Editing a minibinder against a cell envelope integrity EipB family protein

The target was a cell envelope integrity EipB family protein from Nitratireductor sp.

Target sequence: MNRFYSSLVAITAMACALSPTRSAATGFEILAPHRAVYDLKLDNASERSGIDSVVGRIVYEVTGNECDGMSVRYRFVTNISTGSESYKTDQQTSTFESPDGREFTFLTKSFVDERPESVVKGTAIRTGEGVKVDISEPEQRRLELPSAIFLSTHLVDIIEAGRKGETFLKRDIFDGSDQADEVVASSTVIGNARTVGKPFDGEDEAAVKVFADRAAWPVTISYFNLGQSSAAESLPVYEASFLLYPDGISRRLVMRYPDYSLIGEITSLEMLPPTPCVKQQ

Starting binder sequence: MLLLIEKLLDSNEDSAYVLAKDEDGNYYLAKYEFKEDGVKIDAYDLDVSDDDGLSDEELYEIVKDFIEEEFGEEEGFEEQMKENFEKEE

Predicted structure:
């Protein structure tokens, strides 16, 4: 039981599944700044999990541009009920990816029942030999990890694959999840783009009206740890499915953990004005 | 159960078939069905693993036979699957 509660609190990995990476030159100009709210509920749970219900919310905000880099801020809150008990989780994450995709900063604060559980803060830099990570919280650590790409680069790579009609791609990513001390292998399956005929149950009809004439790719991303030693006793593997629009907006989230899954529907969507980008001629 | 996808085997408008592996190196065939209300994922244990010492050709034949037996045969299916299996990723 305690392992399952720890897995639920490690929601950081679920939210990071919504922020794919890139394998080639950056293409951040295709990503639309926006703020989305997803209402979450339990989709499925094994009997072993002991979970009766989950209610939650993700607030997800993307800002920036191709000149300054991309910033992502999200808050992921759940109330989890197991038998006669319940508890709340709250994860607050901020990330930034530089315009060339070589620098990544991250800050995650996690709370259980409004008490601080963890803070992970640092910077990662891609080099020709891998990724150098400088963690400043909870304590100073410097790490050298295998080669990987960051969140916005990954998302652009997936969008570009969808545009080319490609069904599958593999990427190694670093997203600062958990203790920010490992690279994660990812595999993405991309279906053909399709238009949704009517709002899904649980969506706010006004919020999703902007999508009515737009096609999205059904995307599934599966995550595995790379070469982790004994320190990785927890299994990090999870999977996310969603509809991905060509401007980087995700719809109808399904987040799968080993023993349970959550489904999230958009209840608010705001397109944010683009930040001015000064280009040299 | 969560799987790392190794190779795309075949795809069409409604489905993708992939070769996948768990953390222990056991191989699965995963079928992704792209439905109006989401993605349905079914995984089928191939009863082989990294430790079995199979050549790429042997693994390909196991996967091919499984797909034909479980899902039937469609025109062009075998040619696409062979091309995808021989790709390097």

All structures and shifts in binding described here were computed, and none was checked by experiment.

The first mutant, E6->H, L8->K and E36->A, was predicted to impair binding relative to its parent, the starting binder. Binder strand residue E6 had formed a salt bridge with target K170, nearby L8 had rested on target T167 and F168, and loop residue E36 had only grazed the target. The mutant could not be placed reliably, so loss of the charge pair or the leucine packing was only a plausible cause.

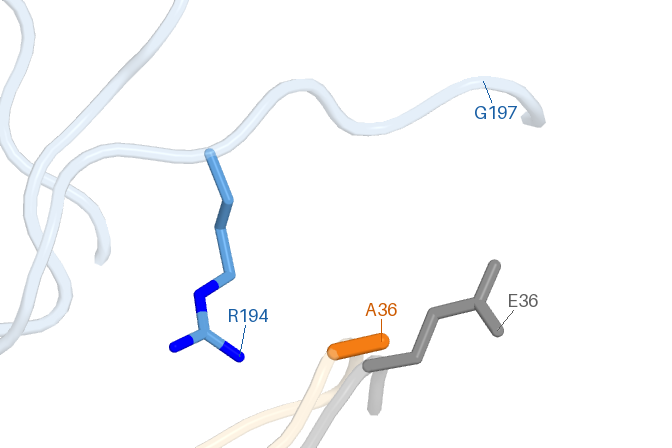
Binder edit E36->A near target R194 and G197, with the old side chain gray, the new one orange and target residues blue. In every panel, a dashed line is a polar contact in that particular model; a bond that most other predictions lack is treated as absent in the text.

L2->F was predicted to be neutral and was not kept. This binder loop position stayed against target V237 and Y238 while trading P258 for E239 and R256, apparently an even exchange.

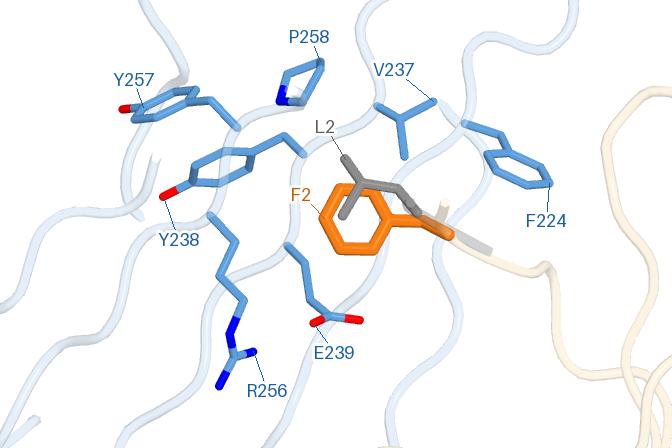
Binder edit L2->F among target residues including V237, Y238, E239, R256 and P258.

With K21->P, the modelled interaction got weaker, and the parent stayed. The lysine, in the binder's second strand, had only brushed target F224, and proline made no lasting contact. Proline lacks a backbone amide hydrogen and may have disturbed the binder's own sheet.

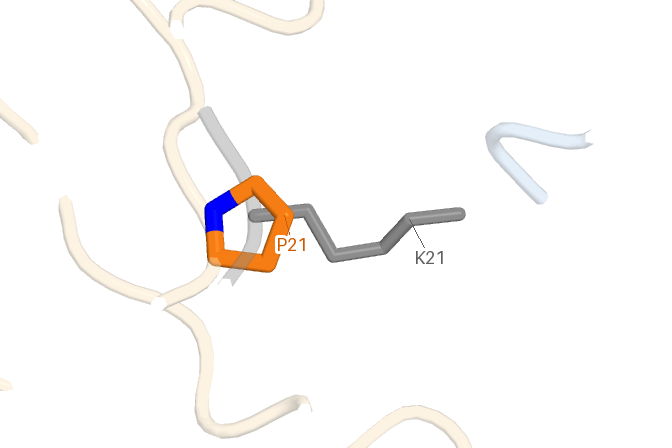
Binder edit K21->P, with no target residue near enough to draw.

The mutant combining I5->V, E23->R and E89->N outperformed the parent in silico and replaced it. In the binder's first strand, the smaller V5 preserved the packing on target F168 and S187 and the backbone hydrogen bond to S187, while binder L4 gained contact with target S186. Loop residue R23 only skimmed target F224, E233 and L235, and binder position 89 had no stable contact either way. No single edit could be credited.

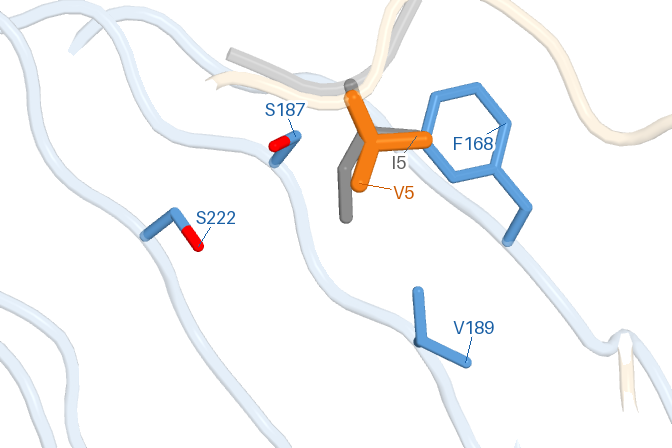
Binder edit I5->V beside target F168, S187, V189 and S222.

Y32->W with E88->F gave much lower predicted affinity and was discarded. Y32, in the binder's third strand, had lain on target V189 and T220, whereas helix residue E88 had made no persistent contact. No dependable binding arrangement emerged. The larger ring may have fitted poorly, though an effect of the helix edit could not be excluded.

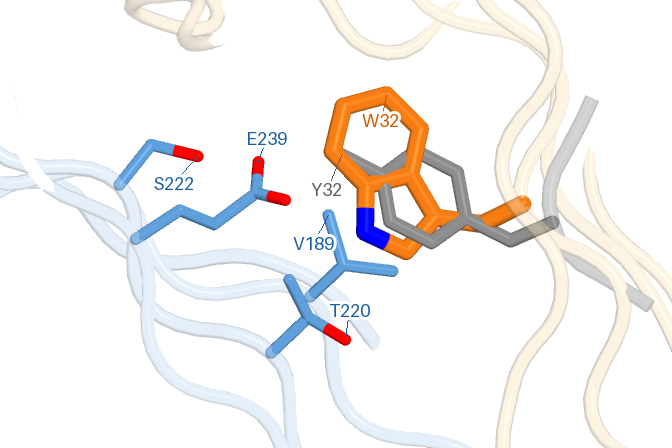
Binder edit Y32->W beside target V189, T220, S222 and E239.

I41->D was predicted to be strongly deleterious and was dropped. The isoleucine, in the binder's fourth strand, had lightly touched target T220, E239 and R256. Aspartate put a negative charge close to E239, making repulsion a likely cause. The salt bridge from binder E6 to target K170 also disappeared.

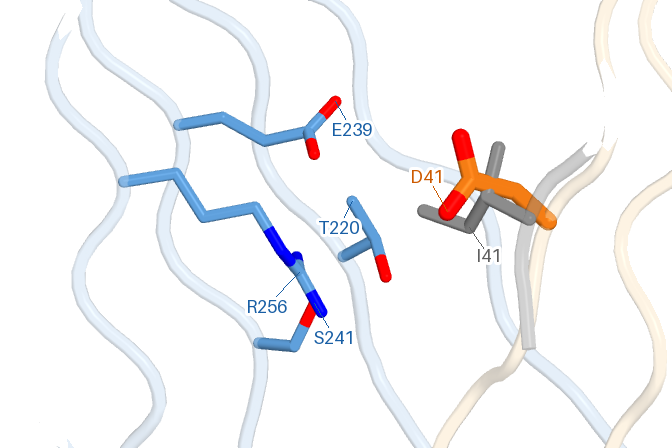
Binder edit I41->D near target T220, E239, S241 and R256.

Together, F34->N and D37->I made the modelled interaction far weaker, leaving the parent unchanged. Binder F34 had covered target V189, G191 and P218 from the third strand, and loop residue D37 had made a backbone hydrogen bond to target R252. The mutant's placement was uncertain, but a small polar asparagine would probably suit that nonpolar patch poorly.

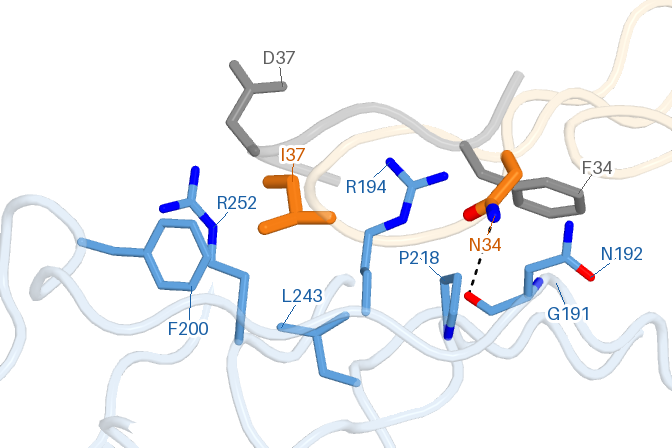
Binder edits F34->N and D37->I near target residues including G191, R194, P218 and R252.

F34->W was predicted to improve binding, and this mutant became the parent. Tryptophan kept the packing on target V189, G191 and P218 and extended it to I190, although the backbone hydrogen bond to target R194 was lost. This isolated edit suggested that the patch rewarded a broader aromatic surface.

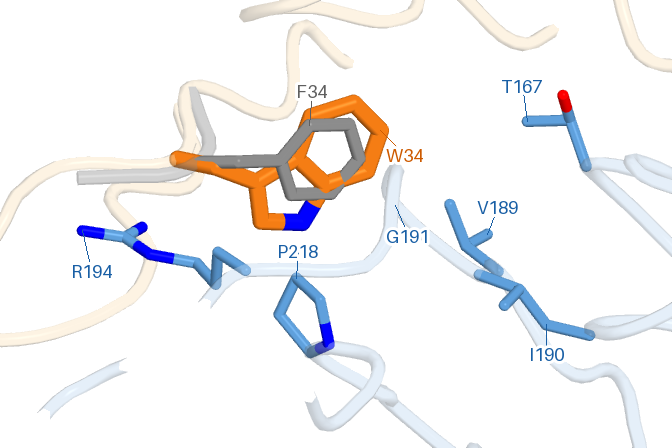
Binder edit F34->W beside target residues including V189, I190, G191 and P218.

K7->F with L8->K underperformed severely in silico and was rejected. In the binder's first strand, position 7 lost its faint touch on target F168, and K8 kept target T167 but not F168. The binder shifted, and its L2 left target V237, Y238 and R256. Removing nonpolar cover from F168 may have loosened the strand.

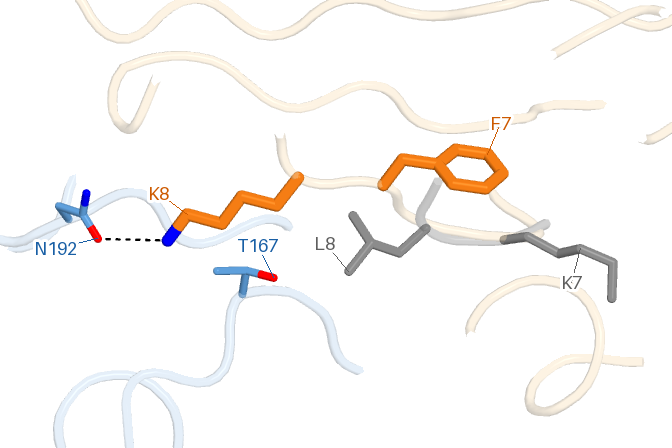
Binder edits K7->F and L8->K near target T167 and N192, with the old binder overlaid on the new pose.

E13->P and E36->Q left predicted affinity about the same and were not adopted. Both binder loop positions remained peripheral, with 13 just reaching target N192, and 36 just reaching target R194 and F200.

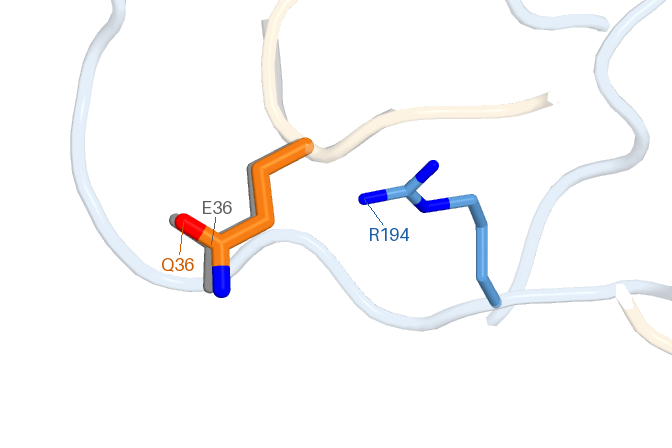
Binder edit E36->Q near target R194.

The mutant with V18->F and R23->K performed like the parent in silico and was set aside. From the binder's second strand, F18 packed against target T167, F168 and V189. Binder K23 kept target F224 but lost the contact with V237 and the hydrogen bond to the L235 backbone that arginine made in this parent. A gain and a loss may have cancelled.

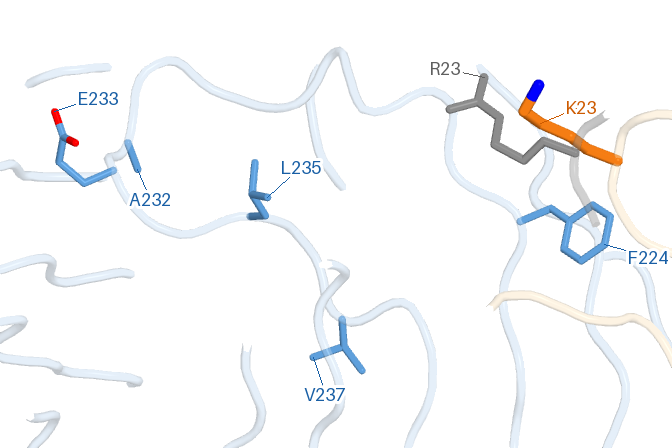
Binder edit R23->K near target residues including F224, L235 and V237.

Predicted affinity was lower with L3->E and E36->D, so neither was kept. Binder loop position 3 lost its backbone hydrogen bond to target S222, while position 36 stayed marginal. The binder also moved, taking its L2 off target V237, Y238 and R256, which hinted that the new charge had unsettled its N-terminal loop.

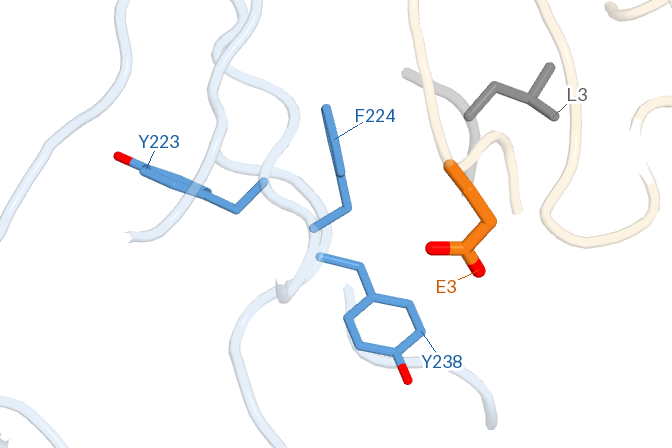
Binder edit L3->E near target Y223, F224 and Y238.

V18->T with I41->V was predicted to be beneficial, and both edits were carried forward. Glancing contacts gave way to real packing, with binder T18 on target F168 and binder V41 on target E239 and R256. Binder V39 also settled onto target P218 and S241, and binder E6 gained a backbone hydrogen bond to target K170, though some N-terminal contacts were lost. The shorter valine may have let the fourth strand sit closer, but its effect was not isolated.

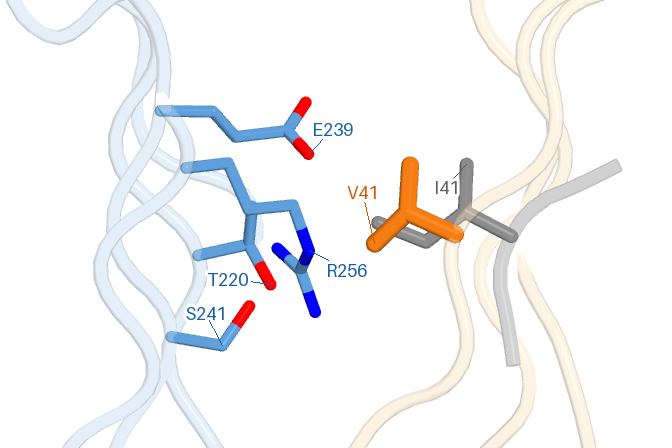
Binder edit I41->V near target T220, E239, S241 and R256.

L4->H, E6->F and T18->V weakened the modelled interaction, and the parent was retained. Binder H4 still lay on target F224, but F6 lost the backbone hydrogen bond to target K170, and V18 gave up target F168. Binder V39 also lost its hold on target P218, S241 and R256. Any of these losses could have contributed.

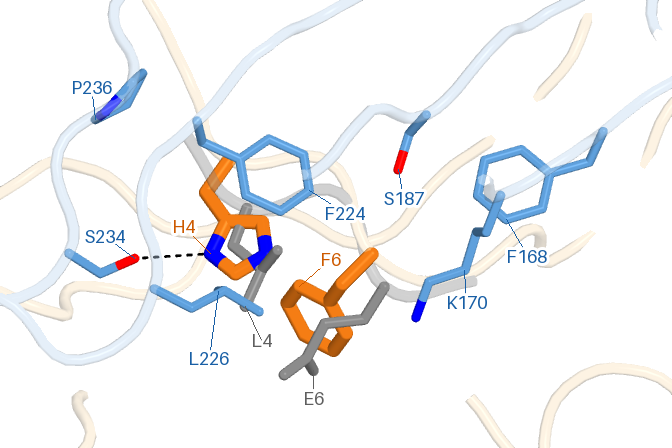
Binder edits L4->H and E6->F near target residues including F168, K170, S187 and F224.

With D10->A and S15->Q, predicted affinity was higher, giving a new parent. Neither binder strand position touched the target consistently before or after, so the contacts did not explain the gain.

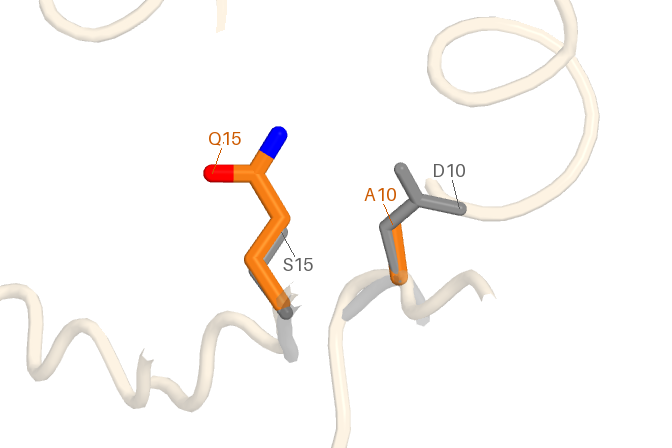
Binder edits D10->A and S15->Q, with no target residue within drawing range.

V5->S with Y32->W was predicted to impair binding greatly and was not kept. Binder S5 retained contact with target F168 and the backbone hydrogen bond to S187 but stopped packing against S187. Binder W32 still covered target V189 and T220, while binder V39 lost target S241 and R256. Reduced nonpolar packing at position 5 or extra bulk at 32 could have been responsible.

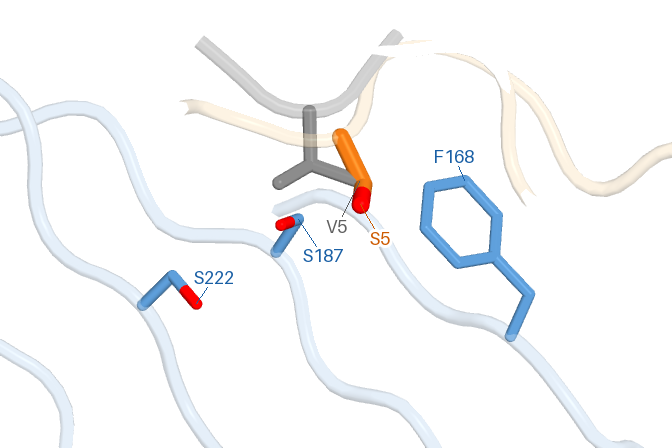
Binder edit V5->S beside target F168, S187 and S222.

The best design carried I5->V, D10->A, S15->Q, V18->T, E23->R, F34->W, I41->V and E89->N. It far outperformed the starting binder in silico, and its interface was modelled with confidence.

Final binder sequence: MLLLVEKLLASNEDQAYTLAKDRDGNYYLAKYEWKEDGVKVDAYDLDVSDDDGLSDEELYEIVKDFIEEEFGEEEGFEEQMKENFEKEN

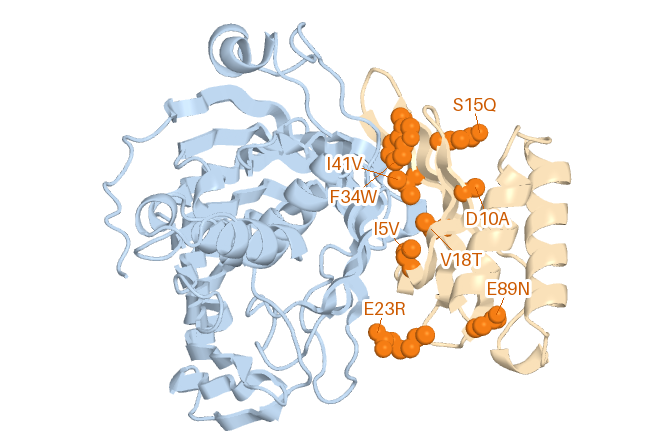
The whole final complex, with the target pale blue, the binder pale orange and side chains that differ from the start as orange spheres.

Overall, the predictions favored binder strands that laid mostly nonpolar side chains on the target's strands, supported by backbone hydrogen bonds. In the first strand, that meant L4 on target F224, aliphatic residues at 5 and 8 around target F168, and E6 bonded to target K170. Binder T18 added cover on F168, and binder R23 engaged target F224 and N225. The third strand did best with aromatics, tyrosine at 32 over target V189 and T220 and tryptophan at 34 over target G191 and P218. In the fourth, compact valines at 39 and 41 met target P218, S241, E239 and R256.

The predictions disfavored an acidic residue at binder position 41 and proline at 21. Lysine at 8, tryptophan at 32, glutamate at 3, small polar residues at 5 or 34, and replacement of E6 also looked best avoided, although each was tested only alongside other edits.